User: What is the target, and where does the binder sit on it?

Reply: It is thioredoxin from Peptostreptococcus, possibly just one domain. The binder, a nanobody, covers a site made of strands, neighbouring loops and parts of helices. All structures and binding outcomes here come from computation, not measurement.

User: Here are the sequences, each numbered sequentially, with no antibody numbering scheme.

Target: MKLLVWNKENSIEDVIKKDKIVILEFGSEVCGACKSINYKLSNWIEEREGIVGYYIAVEDNMELAAELGIFSSPVVMVYVEEALTIREAGYFGLEQILKDILRYKNLLEDK

Starting binder: QVQLVESGGGLVQAGGSLRLSCAASGSIFRFDNMGWYRQAPGKQREVVATSLGNGKTLYADSVKGRFTISRDNDKNTVDLQMNNLKPEDTADYYCRATHFPFRGPSDNYWGQGTQVTVSS

Predicted starting complex, target first:
Amino acid sequence: MKLLVWNKENSIEDVIKKDKIVILEFGSEVCGACKSINYKLSNWIEEREGIVGYYIAVEDNMELAAELGIFSSPVVMVYVEEALTIREAGYFGLEQILKDILRYKNLLEDK
Amino acid sequence: QVQLVESGGGLVQAGGSLRLSCAASGSIFRFDNMGWYRQAPGKQREVVATSLGNGKTLYADSVKGRFTISRDNDKNTVDLQMNNLKPEDTADYYCRATHFPFRGPSDNYWGQGTQVTVSS
Repeated sequence: MKLLVWNKENSIEDVIKKDKIVILEFGSEVCGACKSINYKLSNWIEEREGIVGYYIAVEDNMELAAELGIFSSPVVMVYVEEALTIREAGYFGLEQILKDILRYKNLLEDK
Repeated sequence: QVQLVESGGGLVQAGGSLRLSCAASGSIFRFDNMGWYRQAPGKQREVVATSLGNGKTLYADSVKGRFTISRDNDKNTVDLQMNNLKPEDTADYYCRATHFPFRGPSDNYWGQGTQVTVSS
């Protein structure tokens, strides 16, 4: 499943429950790196079960962004079993995030 | 400034038990996630057990039913009770703790590790 664009019809609390691992990417139209991150993350998610991702446009969701302490883009947040487990902002390596997600995913797959 | 200190490692016979402890010093905040990783010679580091910020615990399949993670949020400690130890549990065991500031990226802390050796 590729990254879905989050709409305000569903609460973030409901989104976090969509699967055992939920990835939120916060981005904006002025963010130079956001297209590359979105593409890589979408392709990586498509190959895997038990992971759902959402893209959240900060300029359209300023109240949520303020609530979560998000004042720049990109930001990646990863919830495992509804608990925030990874948060990266500013300079970060997407590949390290993906490795960490796989470590957690391996804990979940065999019941 | 923040330091994680593991203790409780050592040599034990197969079928035995060990309890690992990890204490944080210098922290002015409660950690969100705390857990145990291990690395055997020539292998990649793997997650053994994790205590998530919402209270849930996760275990590697190879240790389920034998290992129990517990934590004390007031003392910022996390323990791993290891029962029915097997030679394949031999590894360096590392404590990890994560804090999520209101703004910015997560802070991740690692201990220096404690060696566990299980002889047959």

Each step builds on the best design so far. Up, down, or flat: binding after K56Y+F102Y?

Reply: Sharply down, the prediction says, with no reliable bound arrangement. Binder Lys56 in CDR2 forms a salt bridge with target Glu81, which tyrosine cannot keep. Phe102 in CDR3 rests against target Gly69 and Phe71, where an added hydroxyl may fit poorly. Either swap could be responsible.

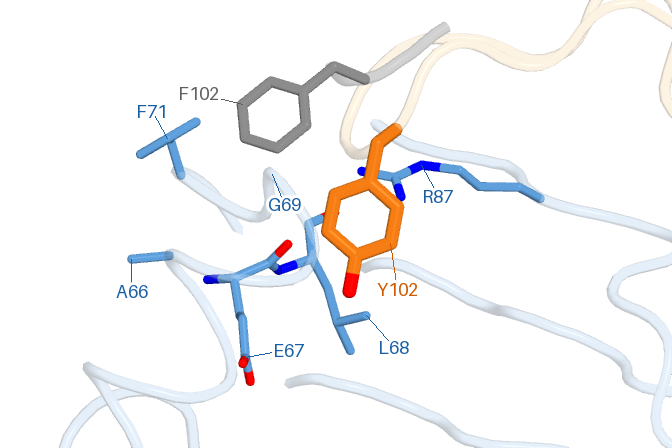
F102Y laid onto the earlier pose near target Gly69 and Phe71, with the old side chain gray, the new one orange and target residues blue. Only one of the repeated predictions is pictured each time, with dashes for its possible hydrogen bonds; the text goes by what most predictions agree on, which may be fewer bonds.

User: I'd welcome your opinion on whether Y59V+F102L pushes affinity up or down.

Reply: Down, as modelled. Binder position 59 in CDR2 only grazes target Leu107 with either residue. Leu102 gives up the ring's contact with target Phe71 and merely brushes Glu67, Leu68, Gly69 and Arg87, so the missing ring is the likelier cause.

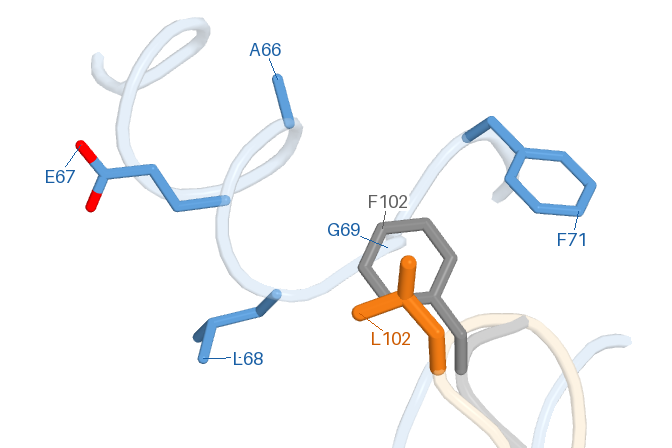
F102L beside target Glu67, Leu68, Gly69 and Phe71.

User: Imagine a version that differs only by N54R+F100I. How would its affinity compare?

Reply: Lower predicted affinity. Binder Asn54 in CDR2 hydrogen-bonds to the target's Glu81 backbone and touches Ala83, whereas arginine just skims Glu82. Phe100 in CDR3 lies along the target strand from Leu84 to Arg87, and isoleucine loses Ile86. Despite some gains elsewhere, the binder also drops Asn33's hydrogen bond to target Leu84 and Phe102's contact with target Phe71.

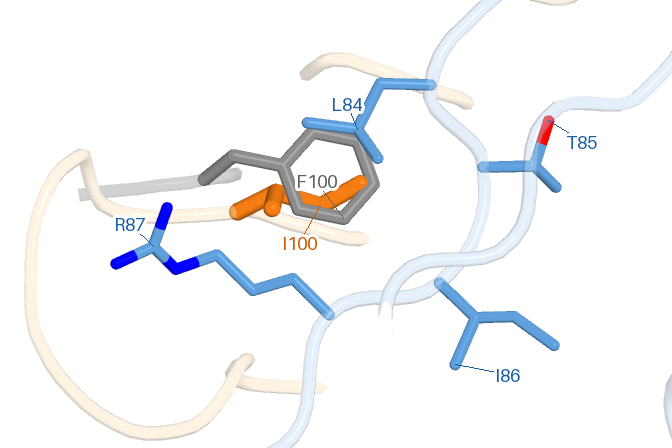
F100I against the target strand from Leu84 to Arg87.

User: Up, down, or flat after R103L+G104Y?

Reply: Far down in the prediction, which finds no trustworthy complex. In the starting CDR3, Arg103 leans on target Phe71 and the Gly104 backbone hydrogen-bonds to target Arg87. Glycine allows backbone shapes that tyrosine resists, a possible cause, though the swaps aren't separated.

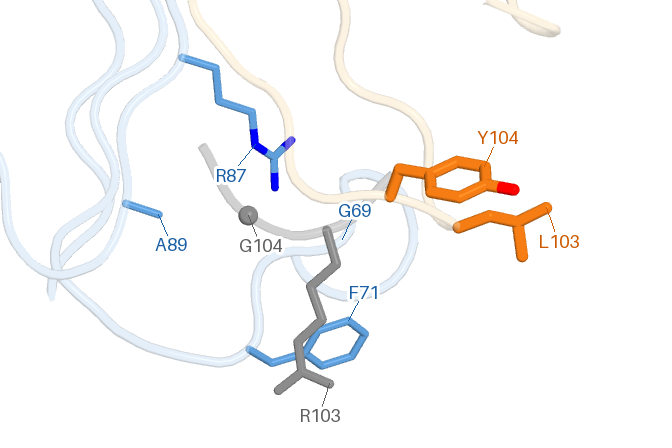
R103L+G104Y laid onto the earlier pose near target Phe71 and Arg87.

User: Which way do you think N54Q+G104R pushes affinity?

Reply: Steeply down, as computed, and the binder's placement becomes uncertain. Glutamine keeps binder Asn54's amide but may overshoot the target's Glu81 backbone. Replacing Gly104 with arginine could also bring a positive charge near target Arg87.

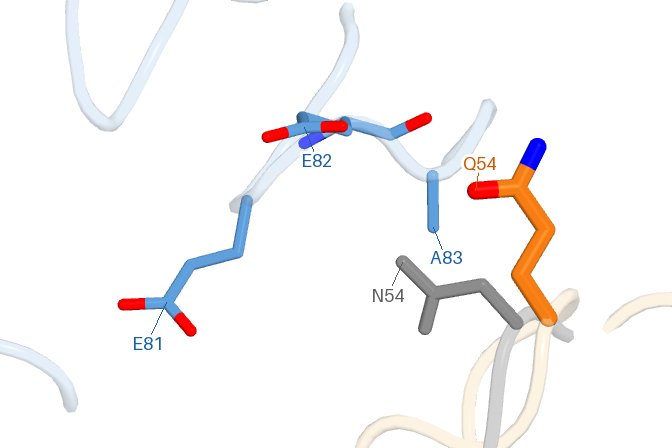
N54Q near target Glu81, Glu82 and Ala83.

User: Imagine the binder with G53Y+N54I. How does it compare?

Reply: Much lower expected affinity, without a dependable pose. Binder Gly53 in CDR2 lightly touches target Ala83, and a bulky ring might distort that loop. Isoleucine's side chain cannot make the hydrogen bond Asn54 offers the target's Glu81 backbone.

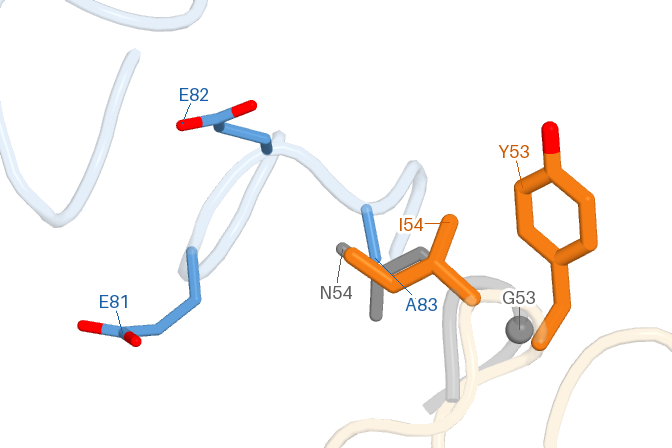
G53Y+N54I beside target Glu81, Glu82 and Ala83.

User: Binding after L52F+G104D: up, down, or flat?

Reply: Predicted to go well down, with no credible docking. Binder Leu52 in CDR2 sits against target Ala83, where phenylalanine may be too large. Aspartate might seem a natural partner for target Arg87, but binder Gly104 meets that residue through its backbone, and the added charge doesn't rescue this pair.

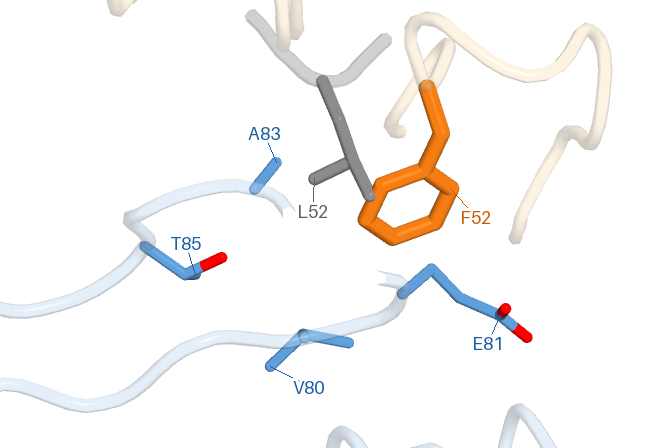
L52F near target Val80, Ala83 and Thr85.

User: What's your view of N54K+L58K?

Reply: Affinity is modelled to fall a long way, and no clear binding mode emerges. Besides removing binder Asn54's amide, this puts a charge where Leu58 in CDR2 meets target Leu107 and Leu108. Burying lysine against such a greasy helix surface would probably be costly.

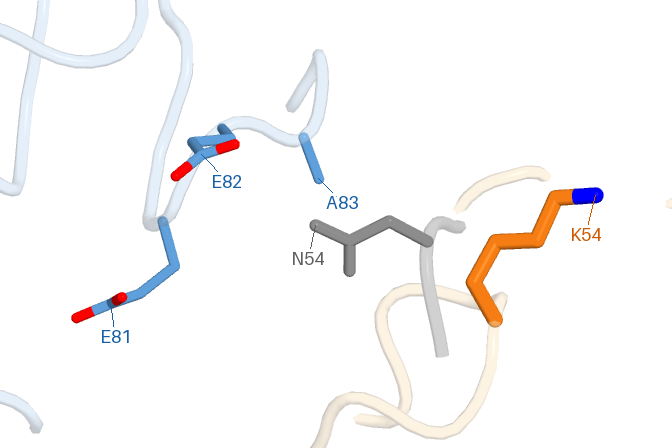
N54K laid onto the earlier pose near target Glu81, Glu82 and Ala83.

User: Suppose the only difference is L58F+F100Y. How would affinity compare?

Reply: Far lower, by prediction, and the pose is unreliable. Both swaps look mild, but both enlarge binder side chains already in contact: Leu58 with target Leu107 and Leu108, and Phe100 with the target strand. One or both spots may have little room to spare.

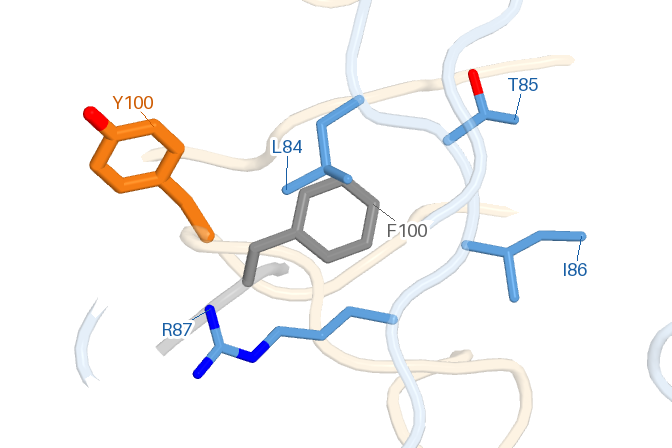
F100Y laid onto the earlier pose along target Leu84 to Arg87.

User: Up, down, or flat with N33K+F100D?

Reply: Heavily down in the model, which settles on no convincing complex. Binder Asn33 in CDR1 hydrogen-bonds to the target's Leu84 backbone, a job lysine may be too long for. Aspartate trades Phe100's broad nonpolar face on the same strand for a small charged group.

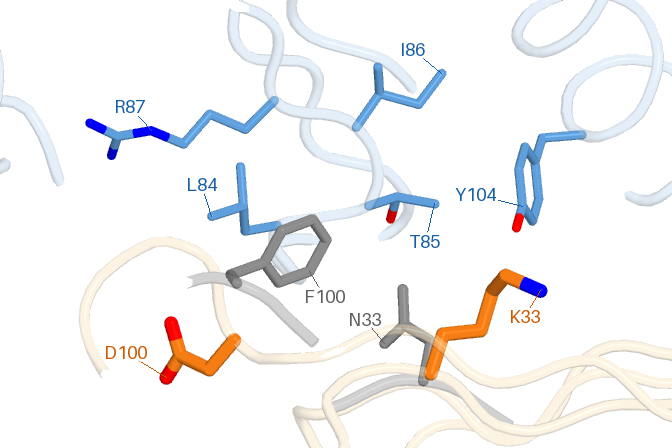
N33K+F100D laid onto the earlier pose by target Leu84 to Arg87 and Tyr104.

User: Would you say G104I+S106Y raises or lowers affinity?

Reply: It is predicted to lower it greatly, leaving the bound position unresolved. Binder Gly104 and Ser106 both hydrogen-bond to target Arg87, the serine through its backbone and its side chain. Bulky replacements may keep CDR3 from getting that close.

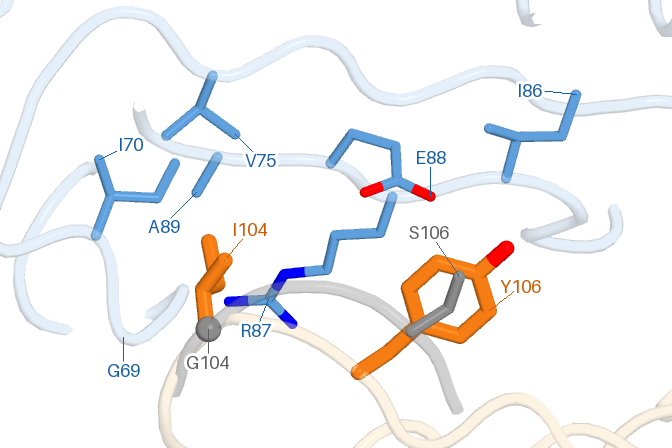
G104I+S106Y near target Ile86, Arg87, Glu88 and Ala89.

User: Picture a version with N54S+K56R. How does it compare?

Reply: Much weaker computed binding, with no believable pose. Serine can hydrogen-bond and arginine stays positive, so chemistry alone doesn't explain it. Binder Asn54 and Lys56 both engage target Glu81, and their exact reach may matter.

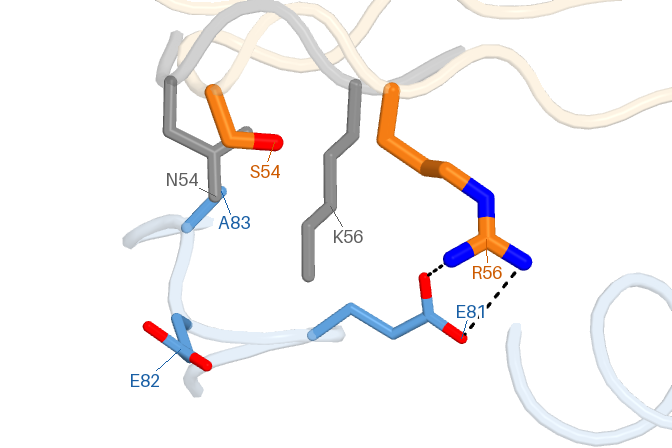
N54S+K56R around target Glu81, Glu82 and Ala83.

User: Up, down, or flat: binding after R103G+N108D?

Reply: Sharply up, the prediction says, and this becomes the best design so far. Binder Arg103 leaned on target Phe71, while glycine only brushes target Gly69, Phe71 and Arg87. CDR3 position 108 makes no lasting contact either way. Binder Phe102 gains target Leu68 and Lys56 nestles against target Glu81, though Val47 and Pro105 lose their contacts with target Arg103 and Glu88, respectively. Shedding bulk and positive charge near target Arg87 may help the loop settle, but neither swap can take sole credit.

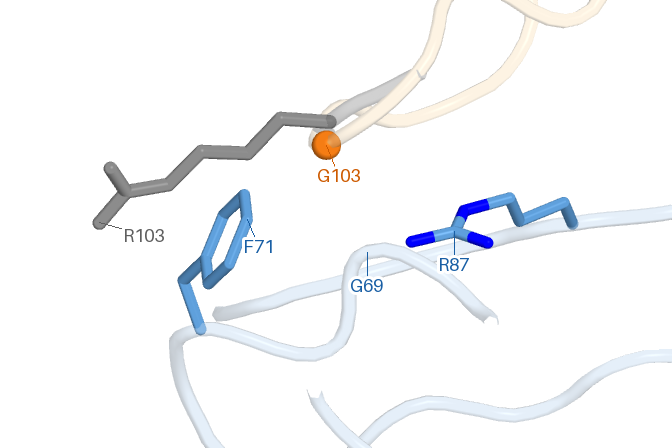
R103G beside target Gly69, Phe71 and Arg87.

User: Building on that, I'd welcome your opinion on I28S+T98I.

Reply: Up, as modelled, so both swaps join the best design so far. Neither binder position, 28 in CDR1 or 98 in CDR3, touches the target consistently before or after. Framework Val47 regains target Arg103, while binder Arg96 comes near that same positive residue, which is normally unfavorable. The contacts don't really explain the gain, which may come through loop shape.

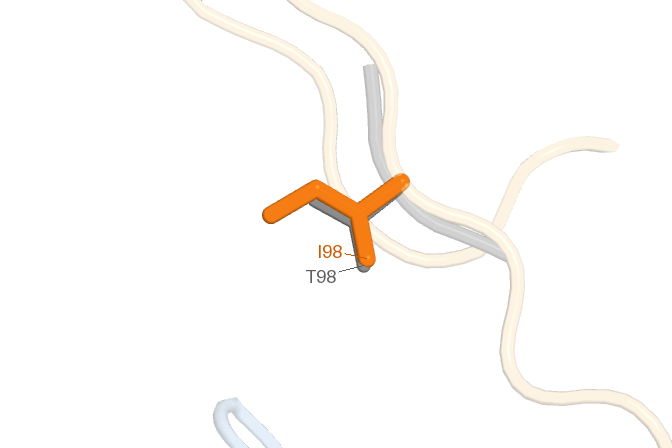
T98I, with no target residue close enough to be drawn.

User: Imagine that design with G53N+G103R. How would affinity compare?

Reply: Far lower in the prediction, with no secure placement. The swaps add side chains to binder Gly53, beside target Ala83, and Gly103, beside target Phe71 and Arg87. The starting binder docks with arginine at 103, so its return may not be the whole explanation.

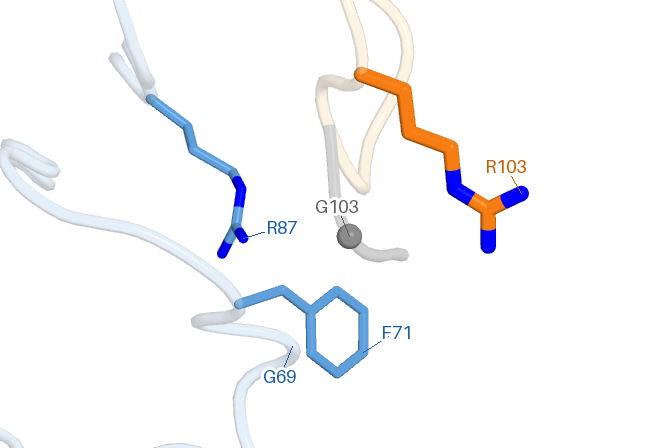
G103R laid onto the earlier pose near target Gly69, Phe71 and Arg87.

User: Up, down, or flat after N33S+G104D?

Reply: Down, as computed, and the pose shifts. Binder Ser33 still hydrogen-bonds to target Leu84 and adds Thr85, while Asp32 reaches target Ala83 and Leu84. But Asp104 loses glycine's bond to target Arg87, Asn54 leaves target Ala83, and Phe100 slips off target Leu84. The CDR1 gains apparently don't cover those losses.

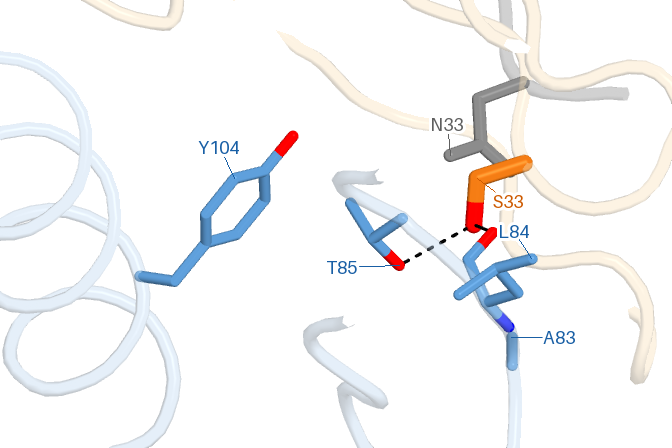
N33S near target Ala83, Leu84, Thr85 and Tyr104.

User: In your opinion, which way does L52F+T57A move affinity?

Reply: A long way down, by prediction. Binder Leu52 now touches target Val80 and Ala83, and phenylalanine keeps these and adds Thr85 and Tyr104. CDR2 position 57 stays out of regular contact. More contact need not mean a better fit: the ring may crowd the site, or Thr57 may support the loop.

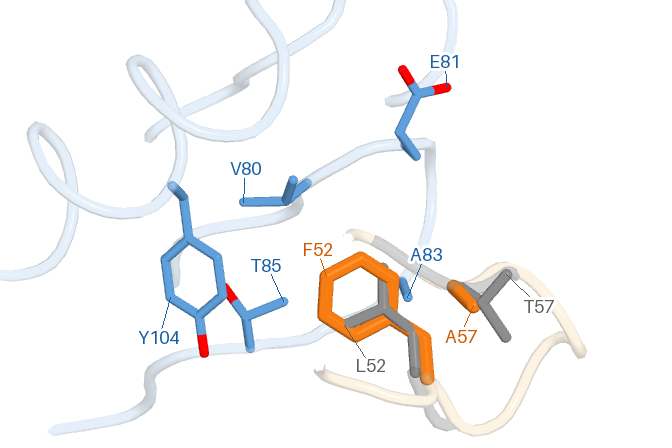
L52F+T57A near target Val80, Ala83, Thr85 and Tyr104.

User: And a version differing only by R96Y+F100D?

Reply: Much lower predicted affinity, with no well-defined complex. Tyrosine removes the like-charge pairing of binder Arg96 with target Arg103, but aspartate strips Phe100's ring from the target strand. Both variants carrying F100D fare badly, which points to that swap without isolating it.

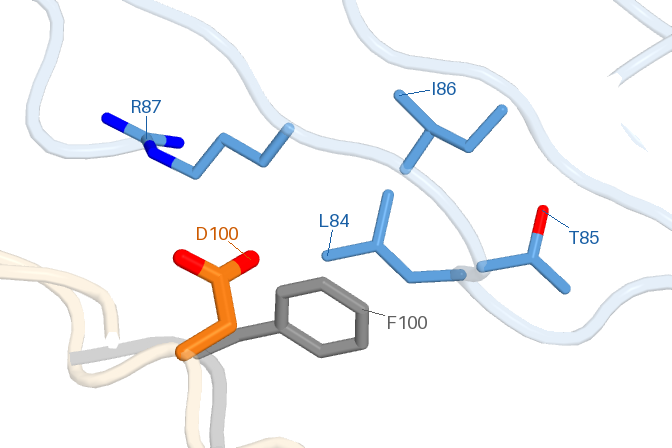
F100D laid onto the earlier pose along target Leu84 to Arg87.

User: Which design comes out best overall?

Reply: The one carrying I28S+T98I+R103G+N108D. Its predicted binding is far better than the start's, and its interface is modelled with confidence.

Final binder: QVQLVESGGGLVQAGGSLRLSCAASGSSFRFDNMGWYRQAPGKQREVVATSLGNGKTLYADSVKGRFTISRDNDKNTVDLQMNNLKPEDTADYYCRAIHFPFGGPSDDYWGQGTQVTVSS

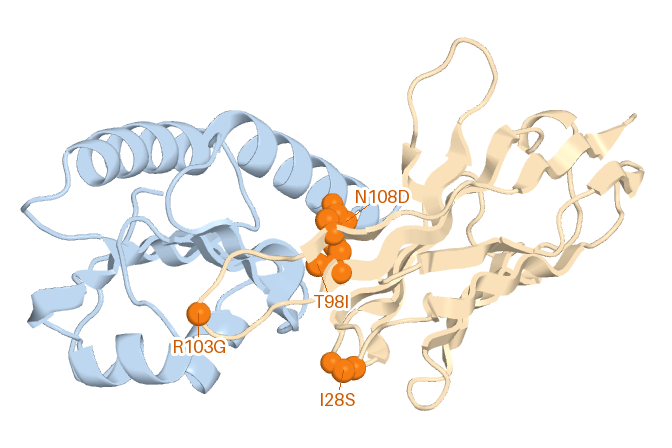
The whole final complex, with the target pale blue, the binder pale orange and side chains that differ from the start as orange spheres.

User: So what does this target want from a binder?

Reply: Every swap comes paired, so single positions are read by inference. The predictions favor a binder that follows the target strand from Leu84 to Arg87, with Phe100 lying along it, Asn33 bonding to the Leu84 backbone, and Gly104 and Ser106 bonding to Arg87. Binder Phe102 supplies a plain aromatic ring against target Leu68, Gly69 and Phe71.

At target Glu81, they favor binder Asn54's short amide and Lys56's positive charge. Moderate nonpolar side chains suit the rest: binder Leu52 on target Val80 and Ala83, Leu58 on target Leu107 and Leu108, and Val47 on target Arg103 and Leu107.

The predicted gains come with glycine at binder position 103 and with Ser28, Ile98 and Asp108, which lie outside direct contact. The predictions argue against adding side chains at binder positions 53 or 104, enlarging Leu52 or Leu58, putting charge at 58 or 100, and replacing Asn54 or the phenylalanines at 100 and 102, even with close relatives.